# Editing a nanobody against an acyl carrier protein

The target is an acyl carrier protein from Alphaproteobacteria, a member of a family of small helical proteins that carry growing acyl chains between enzymes.

Target sequence: MTTPLTDAETLRAWLKSYISAVLDLEADTVSTAVPFDSYGLDSVEAVIMAGVMEEEFSIRIDPTMVFEDPSIDGLVKALQGAGLVR

Starting nanobody: QVQLVESGGGLVQAGGSLRLSCAASGFAVSDVHSRWYRQAPGKEREWVAAILSGGGSTYYADSVKGRFTISRDNAKNTVYLQMNSLKPEDTAVYYCNVLRRGPDGPFEKYWGQGTQVTVSA

In silico complex, binder last:
Amino acid sequence: MTTPLTDAETLRAWLKSYISAVLDLEADTVSTAVPFDSYGLDSVEAVIMAGVMEEEFSIRIDPTMVFEDPSIDGLVKALQGAGLVR
Amino acid sequence: QVQLVESGGGLVQAGGSLRLSCAASGFAVSDVHSRWYRQAPGKEREWVAAILSGGGSTYYADSVKGRFTISRDNAKNTVYLQMNSLKPEDTAVYYCNVLRRGPDGPFEKYWGQGTQVTVSA
Repeated sequence: MTTPLTDAETLRAWLKSYISAVLDLEADTVSTAVPFDSYGLDSVEAVIMAGVMEEEFSIRIDPTMVFEDPSIDGLVKALQGAGLVR
Repeated sequence: QVQLVESGGGLVQAGGSLRLSCAASGFAVSDVHSRWYRQAPGKEREWVAAILSGGGSTYYADSVKGRFTISRDNAKNTVYLQMNSLKPEDTAVYYCNVLRRGPDGPFEKYWGQGTQVTVSA
């Protein structure tokens, strides 16, 4: 399946929407710069989130991309570095 | 209209088994990410298992790995939780949950009413 690369801003919005829905938070309160566990997204939920992203965007996400710098900004940066997000 | 109805709860002795069902209407279970949560009295609701849309990848909390299996039957539009080797600490109300959206819309989360599971020593 071939899809245009998602841009970083779209992906940040997606991540904020996903995390806020899963954790019953207001999307505006989900900071892109802080670690996932700071607002209660544990490592298992982060792995599930990566799996949802793989399905939604038709990409492969190495688990190290999620945990090396475990924030929205960190994940977006890792995906950009891998050529999966522009 | 979206609706989730859990069933299959009951009283069971430790070591026993139960299968919970979550019958869905208003959407196809193959199109959503489905989850089971549980809440014991006086405790916060905790995640138990998940099955993703599409390929159906499954995930489990450490406390239930090897004992519980999440699955779905697309023809019956139902998500299942097979619970084996039950322990008293598995006693809780079990809730079915789905997470839906299109590519450009916000995620929406829907809950069922819950089904009581009681595991006696």

The site is mostly helical. One stretch of the target supplies Trp14, Ser17, Tyr18, Ala21 and Val22, with Asp24 in a nearby loop. Another runs from the nonpolar Val44, Val47, Ile48, Gly51 and Val52 to the acidic Glu54, Glu55 and Glu56, followed by Arg60 in a loop.

Every structure and outcome here is a computed prediction, untested by experiment. Each trial edits the top-ranked nanobody at that point, called the parent, and is compared with it. Numbering is sequential along each chain and follows no antibody scheme.

## 1. Position 107

Changing phenylalanine 107 to leucine, in CDR3, makes the design rank far worse. The parent's ring lies against the target's Trp14, Ser17 and Tyr18, while its backbone hydrogen-bonds to Ser17. The variant cannot be placed reliably, suggesting that leucine, though hydrophobic, is a poor substitute for a broad ring among these aromatics.

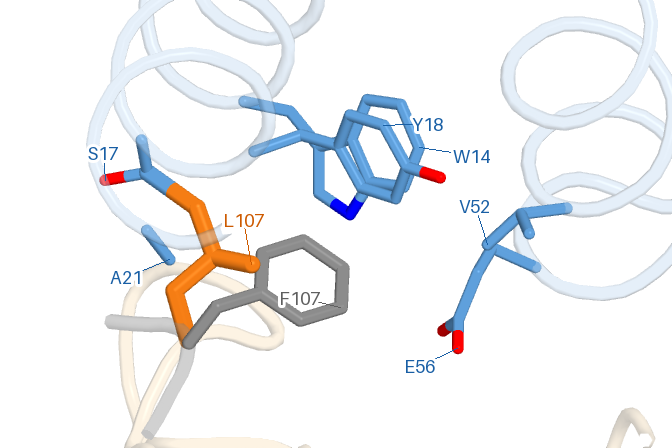
Phenylalanine 107 (old, gray) to leucine (new, orange), with the target's Trp14, Ser17 and Tyr18 in blue. Only one of the repeated predictions is pictured each time, with dashes for its possible hydrogen bonds; the discussion ignores those that don't recur across predictions.

## 2. Positions 33 and 52

Histidine 33 to asparagine in CDR1, with leucine 52 to glycine in CDR2, ranks worse. Asn33 keeps histidine's contact with the target's Val52, but glycine gives up leucine's fit against Gly51 and Val52 and only grazes Glu55. Lost nonpolar contact is a plausible cause, despite a new salt bridge from the binder's Arg101 to the target's Glu56.

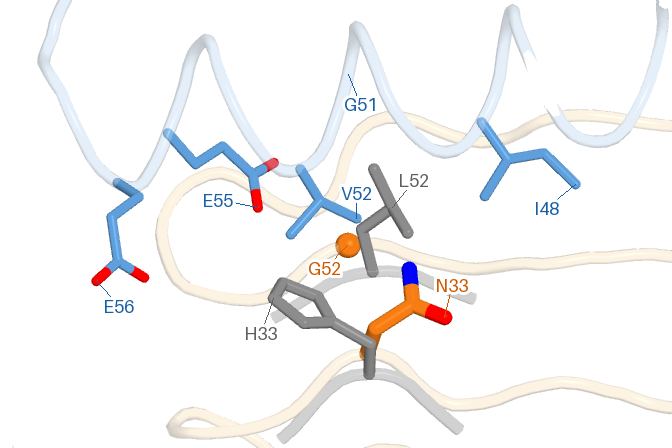
Leucine 52 to glycine and histidine 33 to asparagine, with target Gly51, Val52 and Glu55.

## 3. Positions 33 and 107

Pairing histidine 33 to asparagine with phenylalanine 107 to leucine is far inferior by the score. No dependable binding arrangement emerges. The leucine edit did the same alone, so this says little about asparagine.

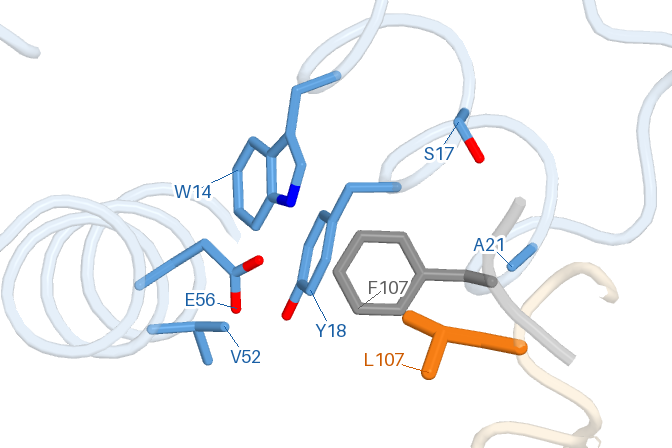
Phenylalanine 107 to leucine, with target Trp14, Ser17 and Tyr18.

## 4. Positions 55 and 59

With glycine 55 to aspartate and tyrosine 59 to lysine, both in CDR2, the design ranks worse, and its placement is uncertain. In the parent, Tyr59 covers the target's Val47 and Ile48, and Gly55 brushes the target's Glu55. Either a charge on that nonpolar patch or an acid beside an acid could be responsible.

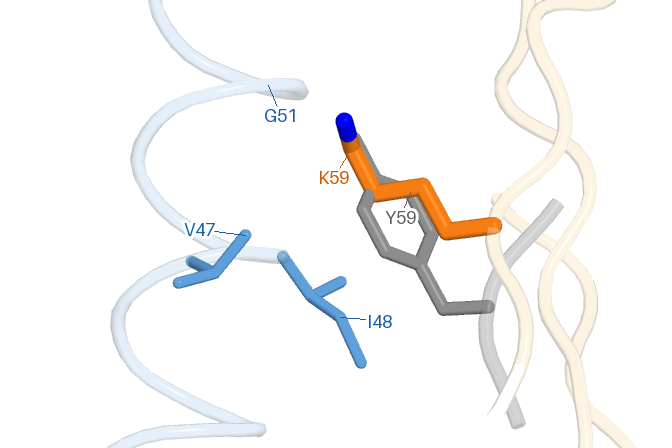
Tyrosine 59 to lysine, with target Val47, Ile48 and Gly51.

## 5. Positions 32 and 55

Valine 32 to alanine in CDR1, plus glycine 55 to leucine, leaves the ranking about level. Position 32 has no lasting target contact either way, and leucine, like glycine, only skims the target's Glu55. The binder's Arg35 loses its hydrogen bond to the target's Tyr18 at no evident cost.

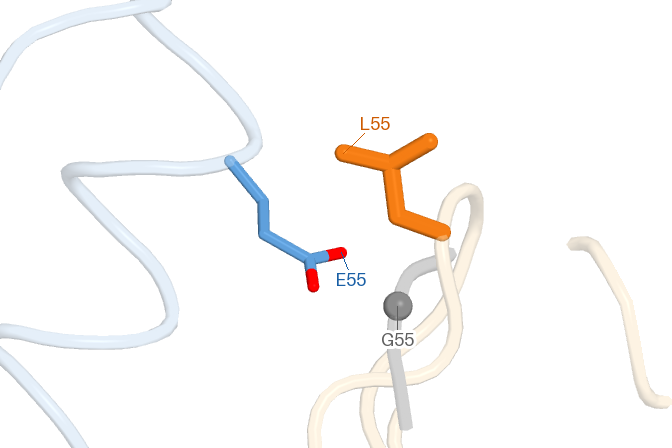
Glycine 55 to leucine, with target Glu55.

## 6. Positions 59 and 107

The combination of tyrosine 59 to aspartate and phenylalanine 107 to serine ranks far worse. Small polar groups replace two rings, one on the target's Val47 and Ile48, the other on Trp14 and Tyr18. The model finds no trustworthy position for the binder, and blame cannot be divided between the edits.

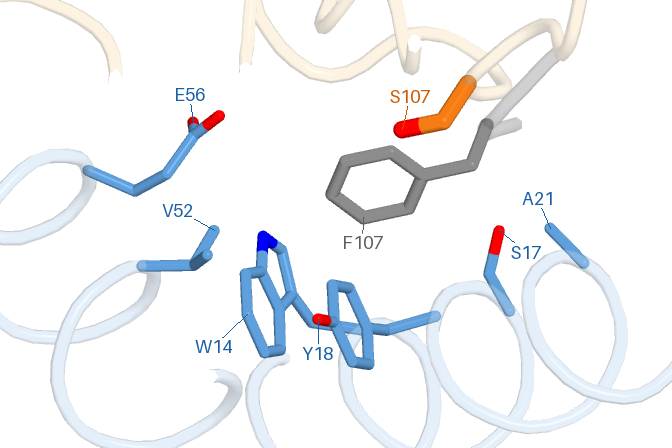
Phenylalanine 107 to serine, overlaid on the parent's pose, with target Trp14, Ser17 and Tyr18.

## 7. Position 53

Serine 53 to glycine, in CDR2, is about equal by the score. Serine hardly reaches the target's Glu55, whereas Gly53 and its neighbor Gly54 both form backbone hydrogen bonds to it. The new bonds bring no clear advantage, and the starting design remains the parent.

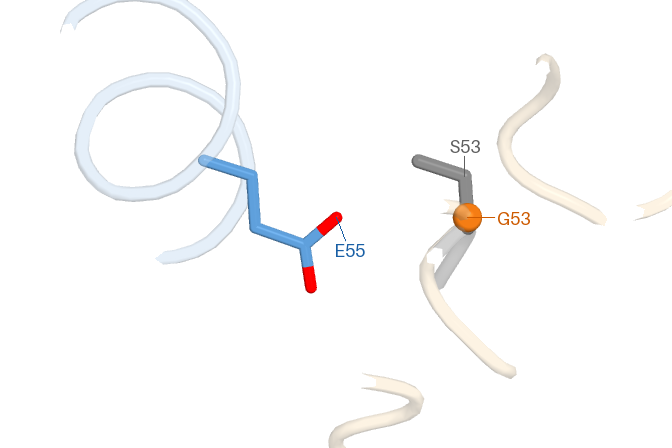
Serine 53 to glycine, with target Glu55.

## 8. Position 52

The design ranks worse with leucine 52 to methionine. The longer side chain keeps the target's Val52 and reaches Glu55, but leaves Gly51. Elsewhere, the binder's Tyr37 and Leu99 gain contacts with the target's Glu45 and Val22, while Lys109 loses its hydrogen bond to the backbone of target Ala21. Branched leucine may better fill the space over Gly51.

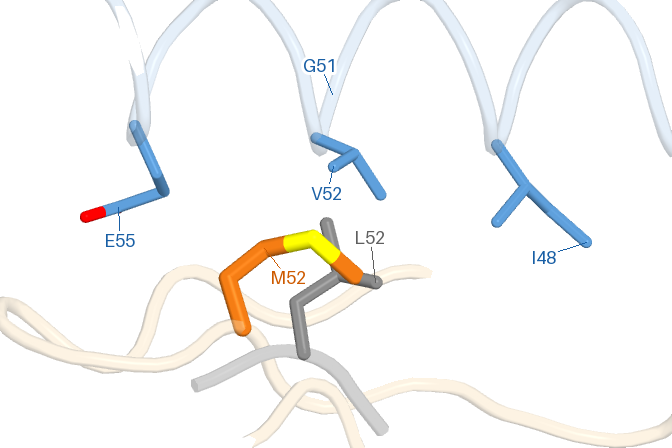
Leucine 52 to methionine, with target Gly51, Val52 and Glu55.

## 9. Positions 59 and 101

Tyrosine 59 to glutamate, alongside arginine 101 to phenylalanine in CDR3, is inferior by the score. The parent's tyrosine rests on the target's Val47 and Ile48, and its arginine on Trp14. The variant's docking is too uncertain to read, though an acid seems ill suited to the nonpolar pair.

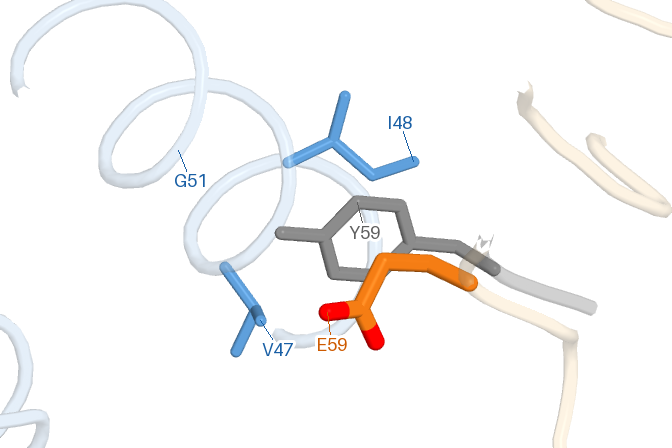
Tyrosine 59 to glutamate, with target Val47, Ile48 and Gly51.

## 10. Positions 53 and 106

Serine 53 to glycine, with proline 106 to glutamate in CDR3, ranks better, and both edits enter the parent. Proline only brushes the target's Ser17, while glutamate hydrogen-bonds to it. Gly53 remains marginal, but the binder's Gly54 gains a backbone hydrogen bond to the target's Glu55, and Arg101 lies against the target's Glu56 in a salt bridge. Since Gly53 alone was neutral, Glu106 probably drives the gain, perhaps with its help.

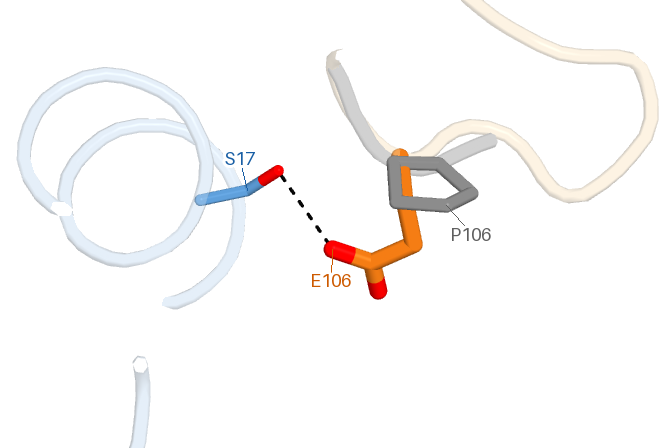
Proline 106 to glutamate, with target Ser17.

## 11. Position 50

Alanine 50 to threonine, in CDR2, is superior by the score and is carried forward. Alanine scarcely reaches the target's Ile48, and the larger, branched threonine sits against it. That closer fit apparently outweighs the losses: the binder's Arg35 gives up its hydrogen bond to the target's Tyr18 and salt bridge with Glu45, and Tyr59 leaves the target's Val47.

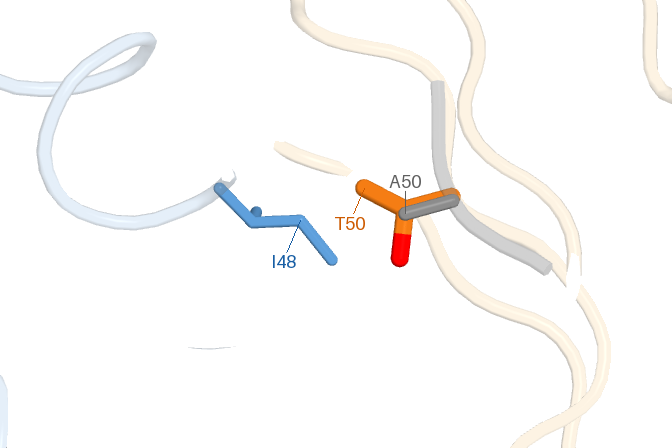
Alanine 50 to threonine, with target Ile48.

## 12. Positions 50 and 107

Together, threonine 50 to lysine and phenylalanine 107 to valine rank far worse, and no credible complex is predicted. Lysine brings a long, charged chain to where threonine met the target's Ile48, and valine offers no ring to Trp14 and Tyr18. Either could be damaging.

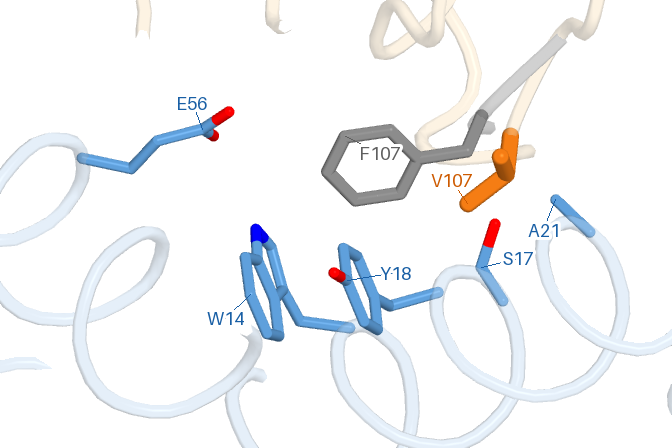
Phenylalanine 107 to valine, overlaid on the parent's pose, with target Trp14, Ser17 and Tyr18.

## 13. Positions 33 and 53

Histidine 33 to phenylalanine with glycine 53 to leucine ranks worse. In this parent, His33 both touches the target's Val52 and hydrogen-bonds to Glu56, and phenylalanine can do only the first. Leu53 adds a backbone hydrogen bond to the target's Glu55. The lost histidine bond may matter more, though neither edit is tested alone.

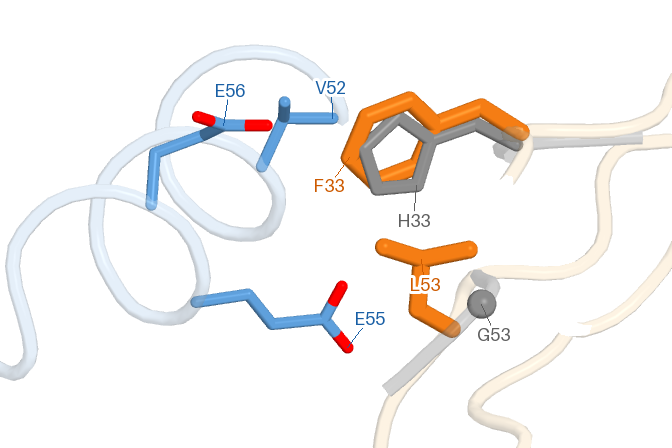
Histidine 33 to phenylalanine and glycine 53 to leucine, with target Val52, Glu55 and Glu56.

## 14. Position 107

By the score, phenylalanine 107 to histidine is inferior. Histidine keeps phenylalanine's contacts and adds hydrogen bonds to the target's Trp14, Ser17 and the backbone of Tyr18, so the contacts alone do not explain the drop. A smaller, more polar ring may be costlier to bury here.

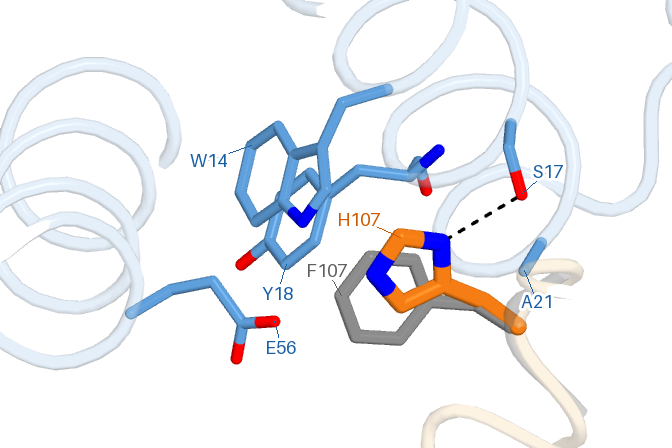
Phenylalanine 107 to histidine, with target Trp14, Ser17 and Tyr18.

## 15. Positions 102 and 107

Glycine 102 to glutamate and phenylalanine 107 to tryptophan, both in CDR3, rank about the same as the parent, which stays. Neither residue at 102 holds a contact with the target. Tryptophan preserves phenylalanine's interactions and extends to the target's Val52, suggesting that a larger aromatic is tolerated.

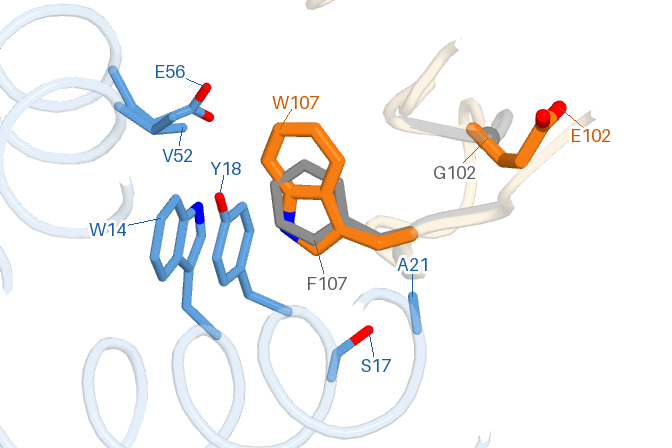
Phenylalanine 107 to tryptophan and glycine 102 to glutamate, with target Trp14, Tyr18 and Val52.

## 16. Positions 55 and 101

With glycine 55 to arginine and arginine 101 to leucine, the design ranks better and becomes the parent. Arg55 keeps glycine's backbone hydrogen bond to the target's Glu55 and adds salt bridges with Glu54 and Glu55, though it also touches the target's like-charged Arg60. Leu101 trades arginine's salt bridge with the target's Glu56 for simple contact, and the binder's Gly54 loses its hydrogen bond. Charge pairing by Arg55 is a plausible benefit, but the edits are not separated.

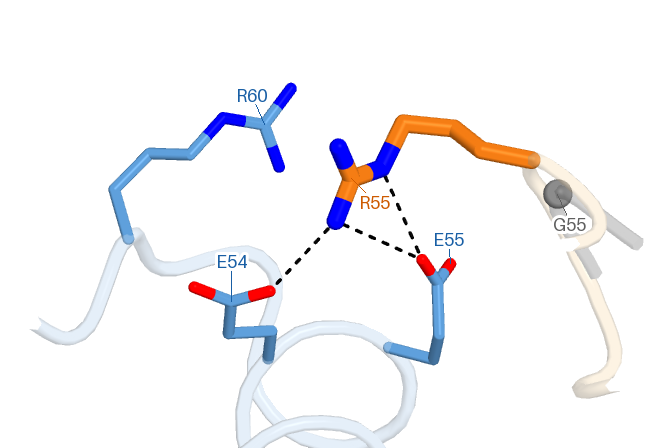
Glycine 55 to arginine, with target Glu54, Glu55 and Arg60.

## 17. Positions 54 and 59

Glycine 54 to glutamate in CDR2, with tyrosine 59 to glutamate, is far inferior by the score. The binder's Glu54 gains a backbone hydrogen bond to the target's Glu55 but presses like charges together. Glu59 still touches the target's Ile48, now with an acid in place of a ring. The binder's His33 loses its bond to target Glu56 and Leu52 leaves target Val52, while Arg35 regains its two earlier interactions. Both acids look mismatched to their surroundings.

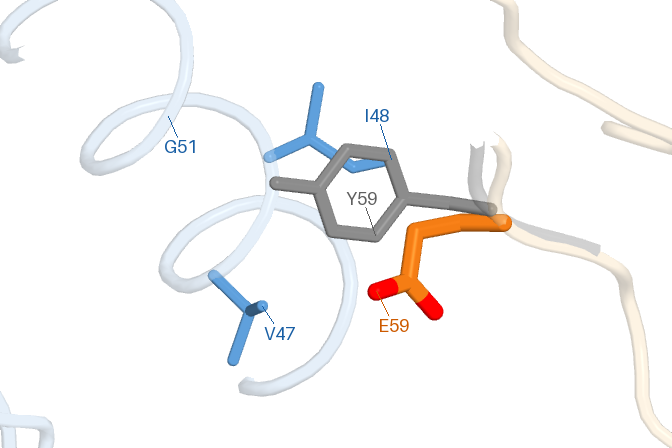
Tyrosine 59 to glutamate, with target Val47, Ile48 and Gly51.

## What the target wants

The best design comes from trial 16. It carries Thr50, Gly53, Arg55, Leu101 and Glu106, ranks far better than the start, and has a confidently predicted interface.

Final nanobody: QVQLVESGGGLVQAGGSLRLSCAASGFAVSDVHSRWYRQAPGKEREWVATILGGRGSTYYADSVKGRFTISRDNAKNTVYLQMNSLKPEDTAVYYCNVLRLGPDGEFEKYWGQGTQVTVSA

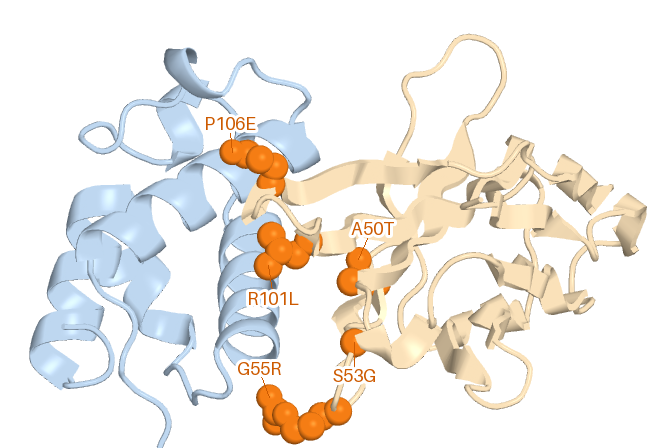
The final complex, with the target pale blue, the binder pale orange and side chains that differ from the start as orange spheres.

The predictions favor a large, hydrophobic aromatic at binder position 107, against the target's Trp14, Ser17 and Tyr18. Beside it, Glu106 hydrogen-bonds to the target's Ser17. The binder's Leu99 meets the target's Tyr18, and Lys109 engages Asp24 and the backbone of Ala21 and Val22, though neither was varied.

Along the target's nonpolar stretch, they favor uncharged side chains that fit closely: the binder's Thr50, Tyr59 and unvaried framework Trp47 around Ile48, and Leu52 over Gly51 and Val52. At the acidic end, the favored design offers His33 as a hydrogen-bond partner for the target's Glu56, Leu101 against that same residue, and Arg55 to pair with the target's Glu54 and Glu55.

The models argue against aliphatic or polar replacements at binder position 107, and against methionine or glycine at 52. Charges at 50 or 59 and acids at 54 or 55 also look unfavorable, although those, like glycine 52, appeared only in paired edits. Extra hydrogen bonds do not by themselves ensure a better ranking.